Side-chain substitutions in a minibinder against a 14-3-3 protein

The starting design, an 87-residue minibinder, lays four strands against a largely helical surface of a eukaryotic 14-3-3 domain-containing protein. All structures and outcomes described here are computed and have not been tested experimentally.

Target: MTSREDLVYLSKLAEQSERYEEMVQYMKQVAEMGTELSVEERNLISVAYKNVVGSRRASWRIISSLEQKEQAKGNTQRVELIKTLLLNSC

Starting design: PRRRLFSREEFELYVRRVVRAVRRRFPGGEVKVYGLYEDDDVFFVLFELKDGRSVYNVIAFFDADDSDAFYDGDANADELLRLIREA

Hydrophobic binder side chains meet the target's Ile45, Tyr49 and Val53, while aspartates pair with its Lys28, Lys50, Arg57 and Arg61. Each candidate is compared with the reference, the best design so far, and its substitutions are kept only if it replaces that reference. Substituted residues always belong to the binder, and their contact partners to the target.

The first candidate changes arginine 2 to proline, lysine 32 to arginine and phenylalanine 61 to leucine. Arg2 has no steady partner, Lys32 pairs with Glu36, and Phe61 rests on Tyr49 and Val53. The modelled interface deteriorates. No reliable pose emerges, so the cause cannot be located.

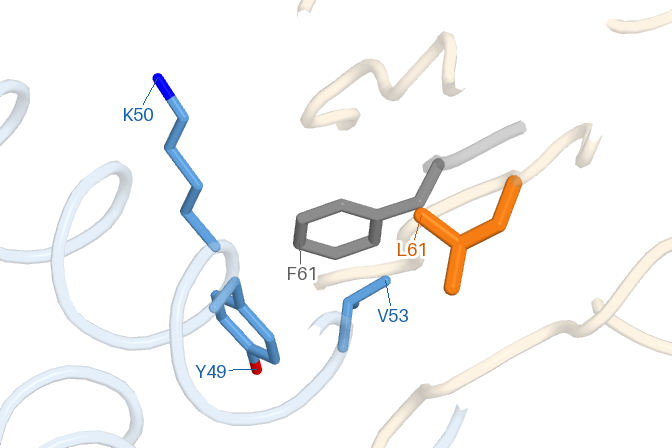
Phenylalanine 61 to leucine, with the old side chain gray, the new one orange and the target's Tyr49, Lys50 and Val53 blue. Here and below, any dashes link polar atoms that lie close in one sampled model; a bond that most other predictions lack is treated as absent in the text.

Valine 42 to leucine, on the second strand against Arg57, is combined with aspartate 65 to glutamate, in a loop pairing with Arg57 and Arg61. Predicted binding is essentially unchanged. Leu42 additionally reaches Val53, while Glu65 only grazes Arg57, so a gain may offset a loss.

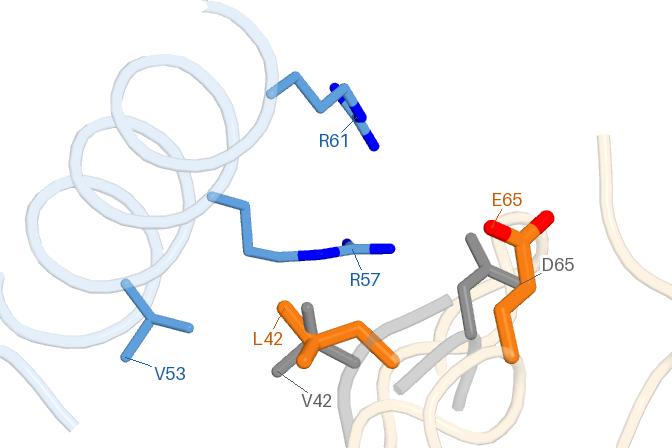
Valine 42 to leucine and aspartate 65 to glutamate, with target Val53, Arg57 and Arg61.

Next come leucine 46 to aspartate, aspartate 63 to tyrosine and aspartate 68 to valine. Leu46 lies against Arg42, Asp63 pairs with Arg57, and Asp68 brushes Trp60. The calculation disfavors this candidate and cannot place it confidently. Putting charge into a nonpolar contact and removing a salt bridge are both plausible costs.

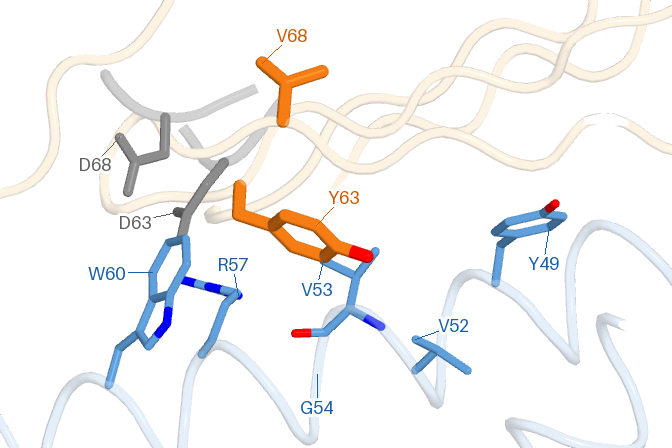
Aspartate 63 to tyrosine and aspartate 68 to valine, laid onto the earlier pose near target Val53, Arg57 and Trp60.

Another candidate takes arginine 2 to glycine, aspartate 41 to threonine and phenylalanine 44 to arginine. Arg2 is free, Asp41 skims Arg57, and Phe44 covers Ile45 and Ser46. It is a poorer predicted binder, with an uncertain pose. Arginine probably suits the largely nonpolar patch around Ile45 badly.

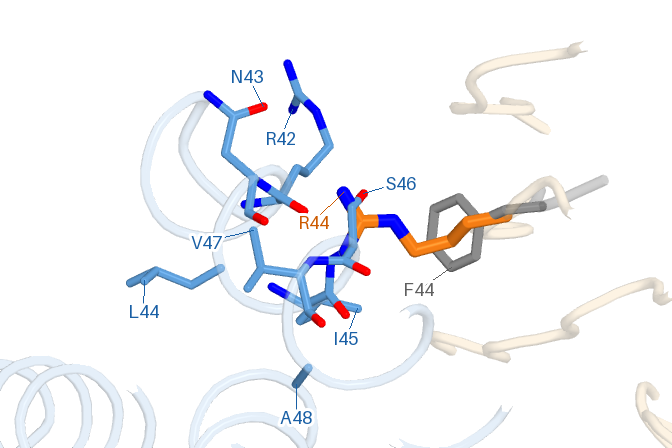
Phenylalanine 44 to arginine, laid onto the earlier pose near target Arg42, Ile45 and Ser46.

Valine 42 to leucine returns with phenylalanine 61 to isoleucine and aspartate 68 to glycine, at the positions facing Arg57, the Tyr49–Val53 patch and Trp60 respectively. The modelled interface improves, making this the reference. Leu42 adds Val53, Ile61 keeps both partners, and Gly68 makes no steady contact. Aliphatic packing around Val53 may help, although no substitution is isolated.

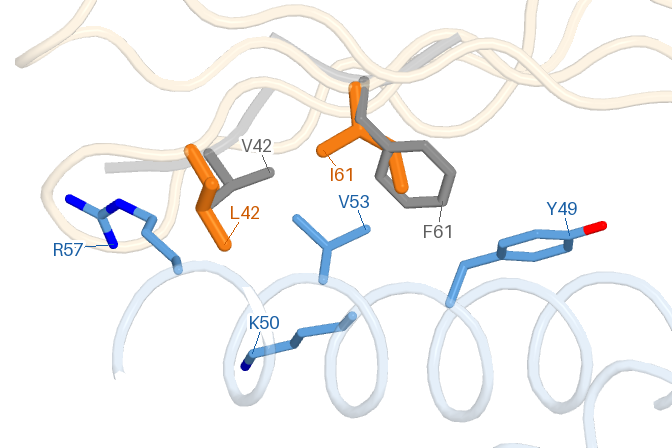
Phenylalanine 61 to isoleucine and valine 42 to leucine, with target Tyr49, Val53 and Arg57.

Aspartate 39 to asparagine, leucine 42 to phenylalanine and aspartate 72 to glutamate follow. Asp39 pairs with Lys50, Leu42 touches Val53 and Arg57, and Asp72 pairs with Lys28 and hydrogen-bonds to Tyr49. The set is predicted to be severely damaging and yields no dependable pose. An aromatic ring may be too bulky at 42, but either other change could contribute.

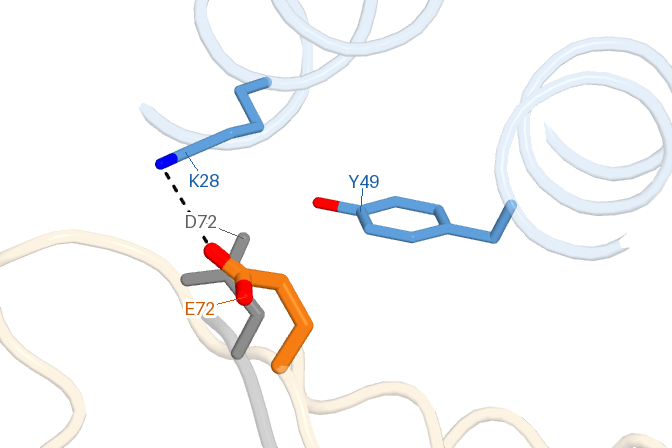
Aspartate 72 to glutamate, with target Lys28 and Tyr49.

The next candidate changes phenylalanine 44 to leucine, aspartate 65 to glutamate and aspartate 72 to histidine. Here Phe44 touches Ser46, Asp65 pairs with Arg57, and Asp72 engages Lys28 and Tyr49. The calculation favors it, and it becomes the reference. Leu44 extends to Tyr49, Glu65 pairs with Arg61, and His72 leans on Lys28. The binder's Leu36 and Asp41 gain backbone hydrogen bonds to Ser46 and Arg57, and its Leu46 reaches Leu37, suggesting that closer seating outweighs the lost salt bridges to Lys28 and Lys50.

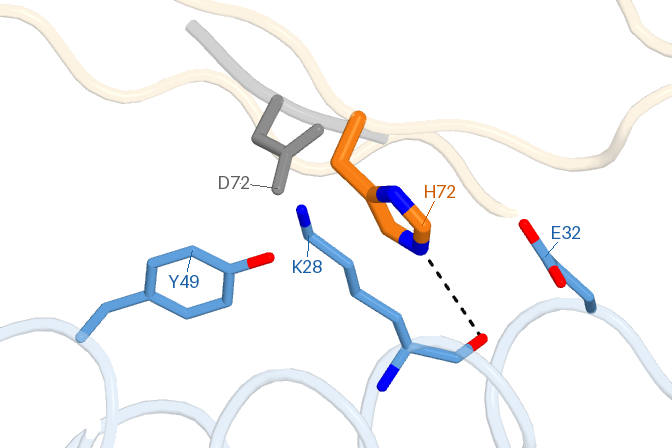
Aspartate 72 to histidine, with target Lys28, Glu32 and Tyr49.

Proline 1 to serine, phenylalanine 70 to glutamate and alanine 75 to proline alter residues with no steady contact in the reference. This is a better predicted binder and is carried forward. Ser1 remains free, Pro75 rests against Glu32, and Glu70, on the fourth strand, forms a salt bridge with Arg56. Matching that positive charge is a likely contributor.

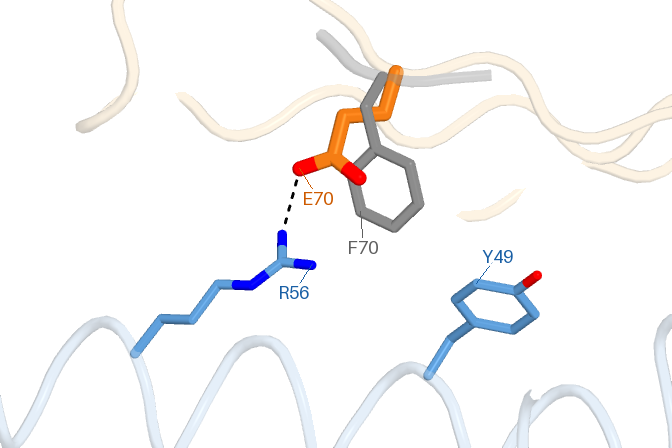
Phenylalanine 70 to glutamate, with target Tyr49 and Arg56.

Tyrosine 37 to glutamine, lysine 50 to histidine and asparagine 57 to phenylalanine are tried together. Tyr37 lies against the target's Lys50, the binder's own Lys50 pairs with Glu36, and Asn57 hydrogen-bonds to the backbone of Ala31 and Thr35. The modelled interface deteriorates sharply. Gln37 loses contact, His50 touches Glu36 without a salt bridge, and Phe57 retains only Ala31. A phenyl ring cannot replace the amide's hydrogen bonds, which probably explains part of the loss.

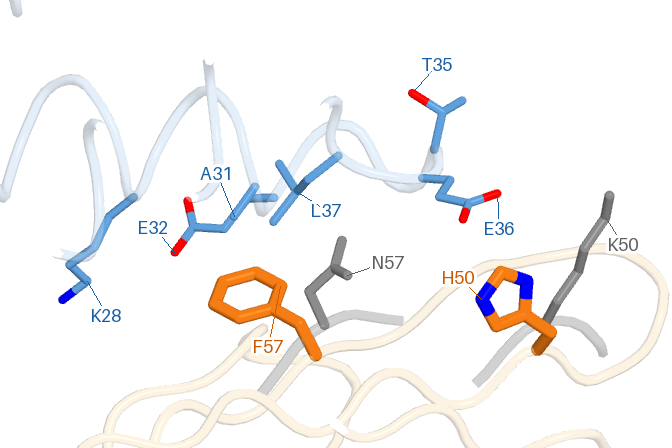
Asparagine 57 to phenylalanine and lysine 50 to histidine, with target Ala31, Thr35, Glu36 and Leu37.

Aspartate 39 to asparagine recurs, with glutamate 48 to aspartate and isoleucine 61 to alanine. Asp39 currently has no steady partner, Glu48 sits against the like-charged Glu36, and Ile61 contacts Tyr49. The candidate is strongly disfavored by the calculation, and its placement is unresolved. Alanine may be too small to cover the hydrophobic patch.

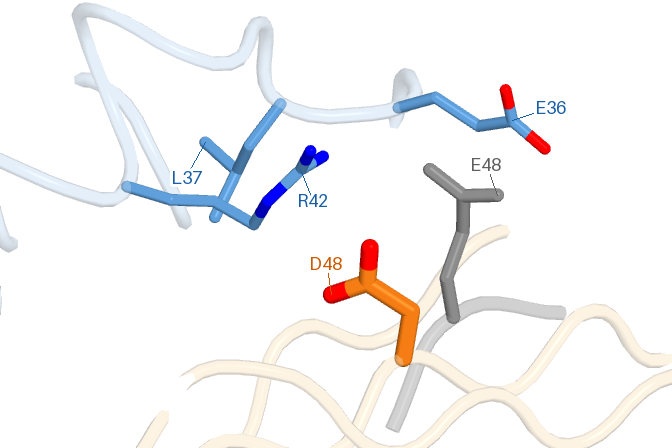
Glutamate 48 to aspartate, with target Glu36, Leu37 and Arg42.

Isoleucine 61 to leucine, on the third strand against Tyr49, accompanies aspartate 74 to glycine, in a loop grazing Glu32. The pair is predicted to be advantageous and supplies the new reference. Leu61 moves onto Val53, while Gly74 still skims Glu32. Elsewhere the binder's Asp39 pairs with Arg57, Leu44 reaches Ile45, and His72 hydrogen-bonds to Glu32. Removing an acid near Glu32 may ease repulsion. Evidently leucine at 61, also present in the first candidate, is not inherently unfavorable.

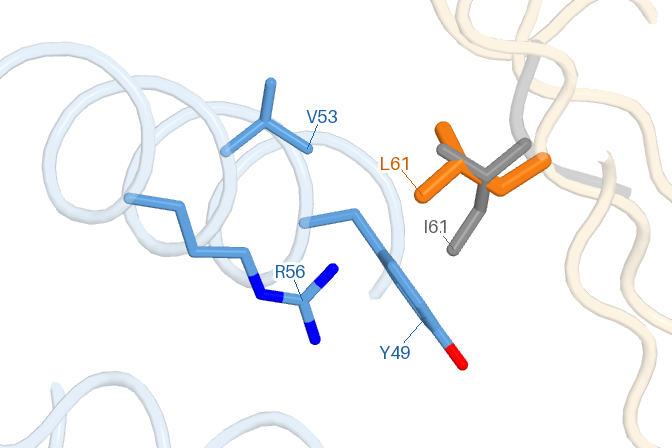
Isoleucine 61 to leucine, with target Tyr49, Val53 and Arg56.

A further candidate takes tyrosine 37 to leucine, leucine 42 to isoleucine and leucine 44 to proline, where the old residues touch Lys50, Val53 and the Ile45–Tyr49 patch respectively. It is a much poorer predicted binder. The pose shifts: Leu37 in the binder loses contact, Ile42 touches Val53 and Arg57, Pro44 meets only Ser46, and the binder's Leu36 disengages. Proline, lacking a backbone amide hydrogen, may distort the second strand.

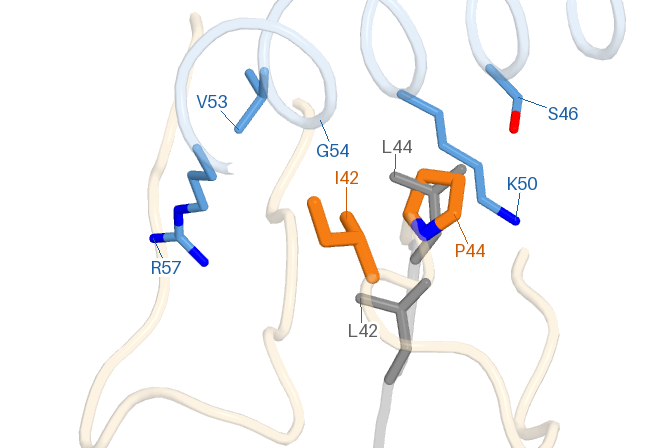
Leucine 42 to isoleucine and leucine 44 to proline, with the old binder laid onto the new pose near target Ser46, Val53 and Arg57.

Glutamate 38 to leucine and tyrosine 71 to phenylalanine affect strand positions without steady partners. Both are predicted to be tolerated, with no clear gain. Neither new residue engages the target, which probably explains this, although the binder's Asp39 loses its bridge to Arg57.

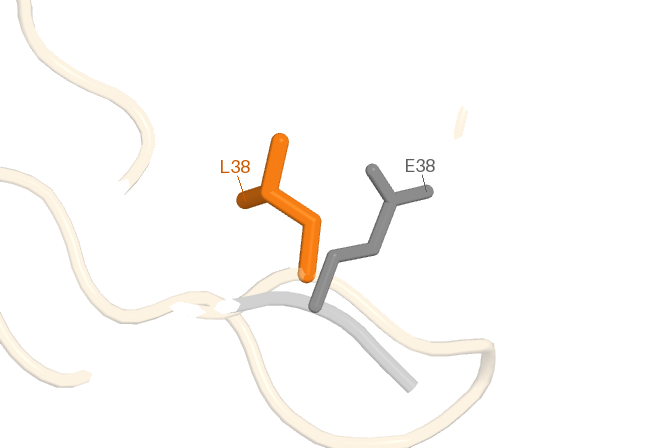
Glutamate 38 to leucine, with no target residue close enough to draw.

Aspartate 39 to tyrosine, valine 55 to leucine and glutamate 70 to tryptophan come next. Asp39 and Glu70 pair with Arg57 and Arg56, and Val55 lies along the loop from Gly34 to Glu36. The modelled interface deteriorates greatly and the pose moves. Leu55 keeps its partners, but neither aromatic residue finds one, implicating the lost charge pairing or the added bulk.

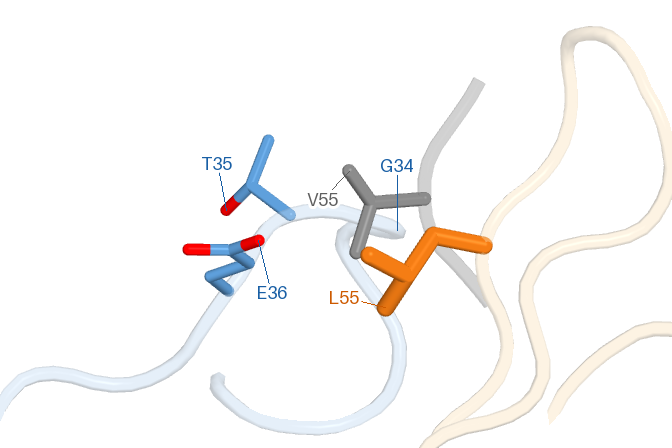
Valine 55 to leucine, with target Gly34, Thr35 and Glu36.

Serine 7 to asparagine and glycine 52 to arginine alter loop residues with no steady target contact. The calculation shows no real preference. Both new residues stay unengaged, and the binder's Asp39 again releases Arg57, suggesting that this bridge is dispensable.

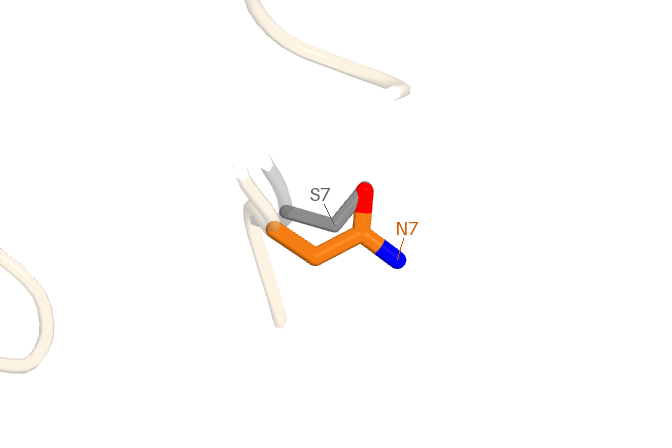
Serine 7 to asparagine, with no target residue close enough to draw.

Leucine 13 to alanine, in the first helix, joins glutamate 38 to leucine; neither old residue holds the target. Predicted binding stays about level, presumably because both positions remain outside the interface. The binder's Leu44 picks up Ser46 while its Asp39 loses Arg57.

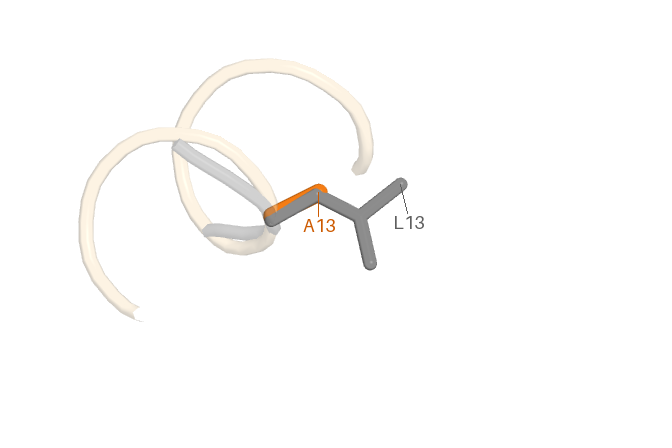
Leucine 13 to alanine, with no target residue close enough to draw.

Leucine 36 to lysine is paired with leucine 46 to isoleucine. Leu36 lies against Arg42 and Ile45 and makes a backbone hydrogen bond to Ser46, while Leu46 touches Leu37 and Arg42. The combination is predicted to be damaging. Ile46 keeps those partners and adds Ile45, but Lys36 only brushes Ser46. Lost packing and a positive charge near Arg42 make lysine the likelier cause.

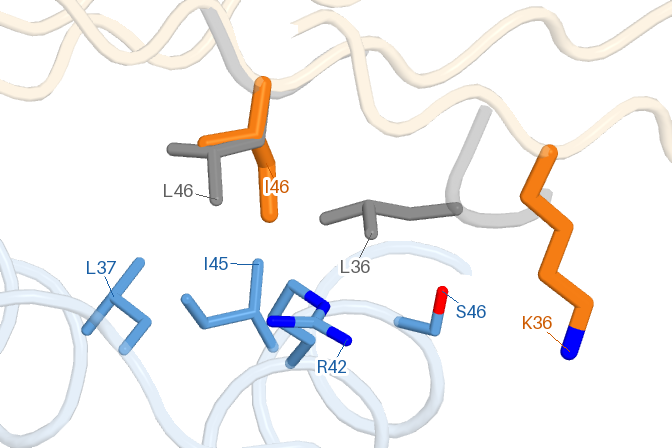
Leucine 46 to isoleucine and leucine 36 to lysine, with target Leu37, Arg42, Ile45 and Ser46.

The best design is therefore the reference established by isoleucine 61 to leucine and aspartate 74 to glycine. It is a far better predicted binder than the start, with a confidently modelled interface.

Final design: SRRRLFSREEFELYVRRVVRAVRRRFPGGEVKVYGLYEDDDLFLVLFELKDGRSVYNVIALFDAEDSGAEYHGGPNADELLRLIREA

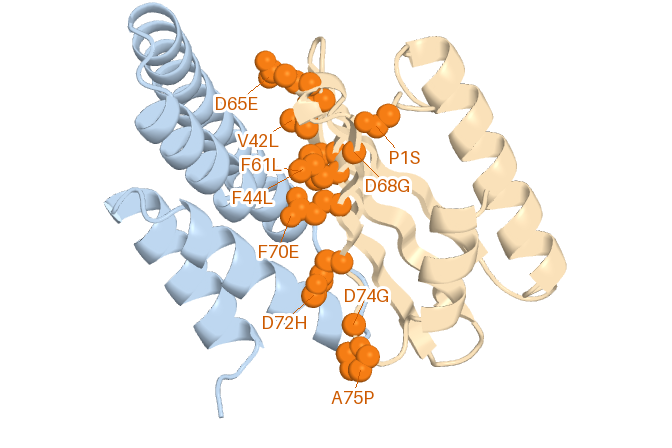
The final complex, with the target pale blue, the binder pale orange and side chains differing from the start as orange spheres.

Although substitutions were always tested in groups, the predictions favor an aliphatic center: leucines at binder positions 36, 42, 44, 46 and 61, with Ile59, covering the target's Leu37, Arg42, Ile45, Tyr49 and Val53. At one edge, acidic side chains at 63, 65 and 70 meet Arg57 and Arg56. At the other, the binder's Asn57 hydrogen-bonds to the target backbone, its Lys50 pairs with Glu36, and its His72 engages Lys28 and Glu32. Binder Tyr37 against the target's Lys50 also appears worth keeping, since both candidates replacing it are strongly disfavored. The calculations argue against charge at 36, 44 or 46, proline at 44, alanine at 61, and aromatic bulk in place of Leu42, Asn57 or the acids facing the target's arginines.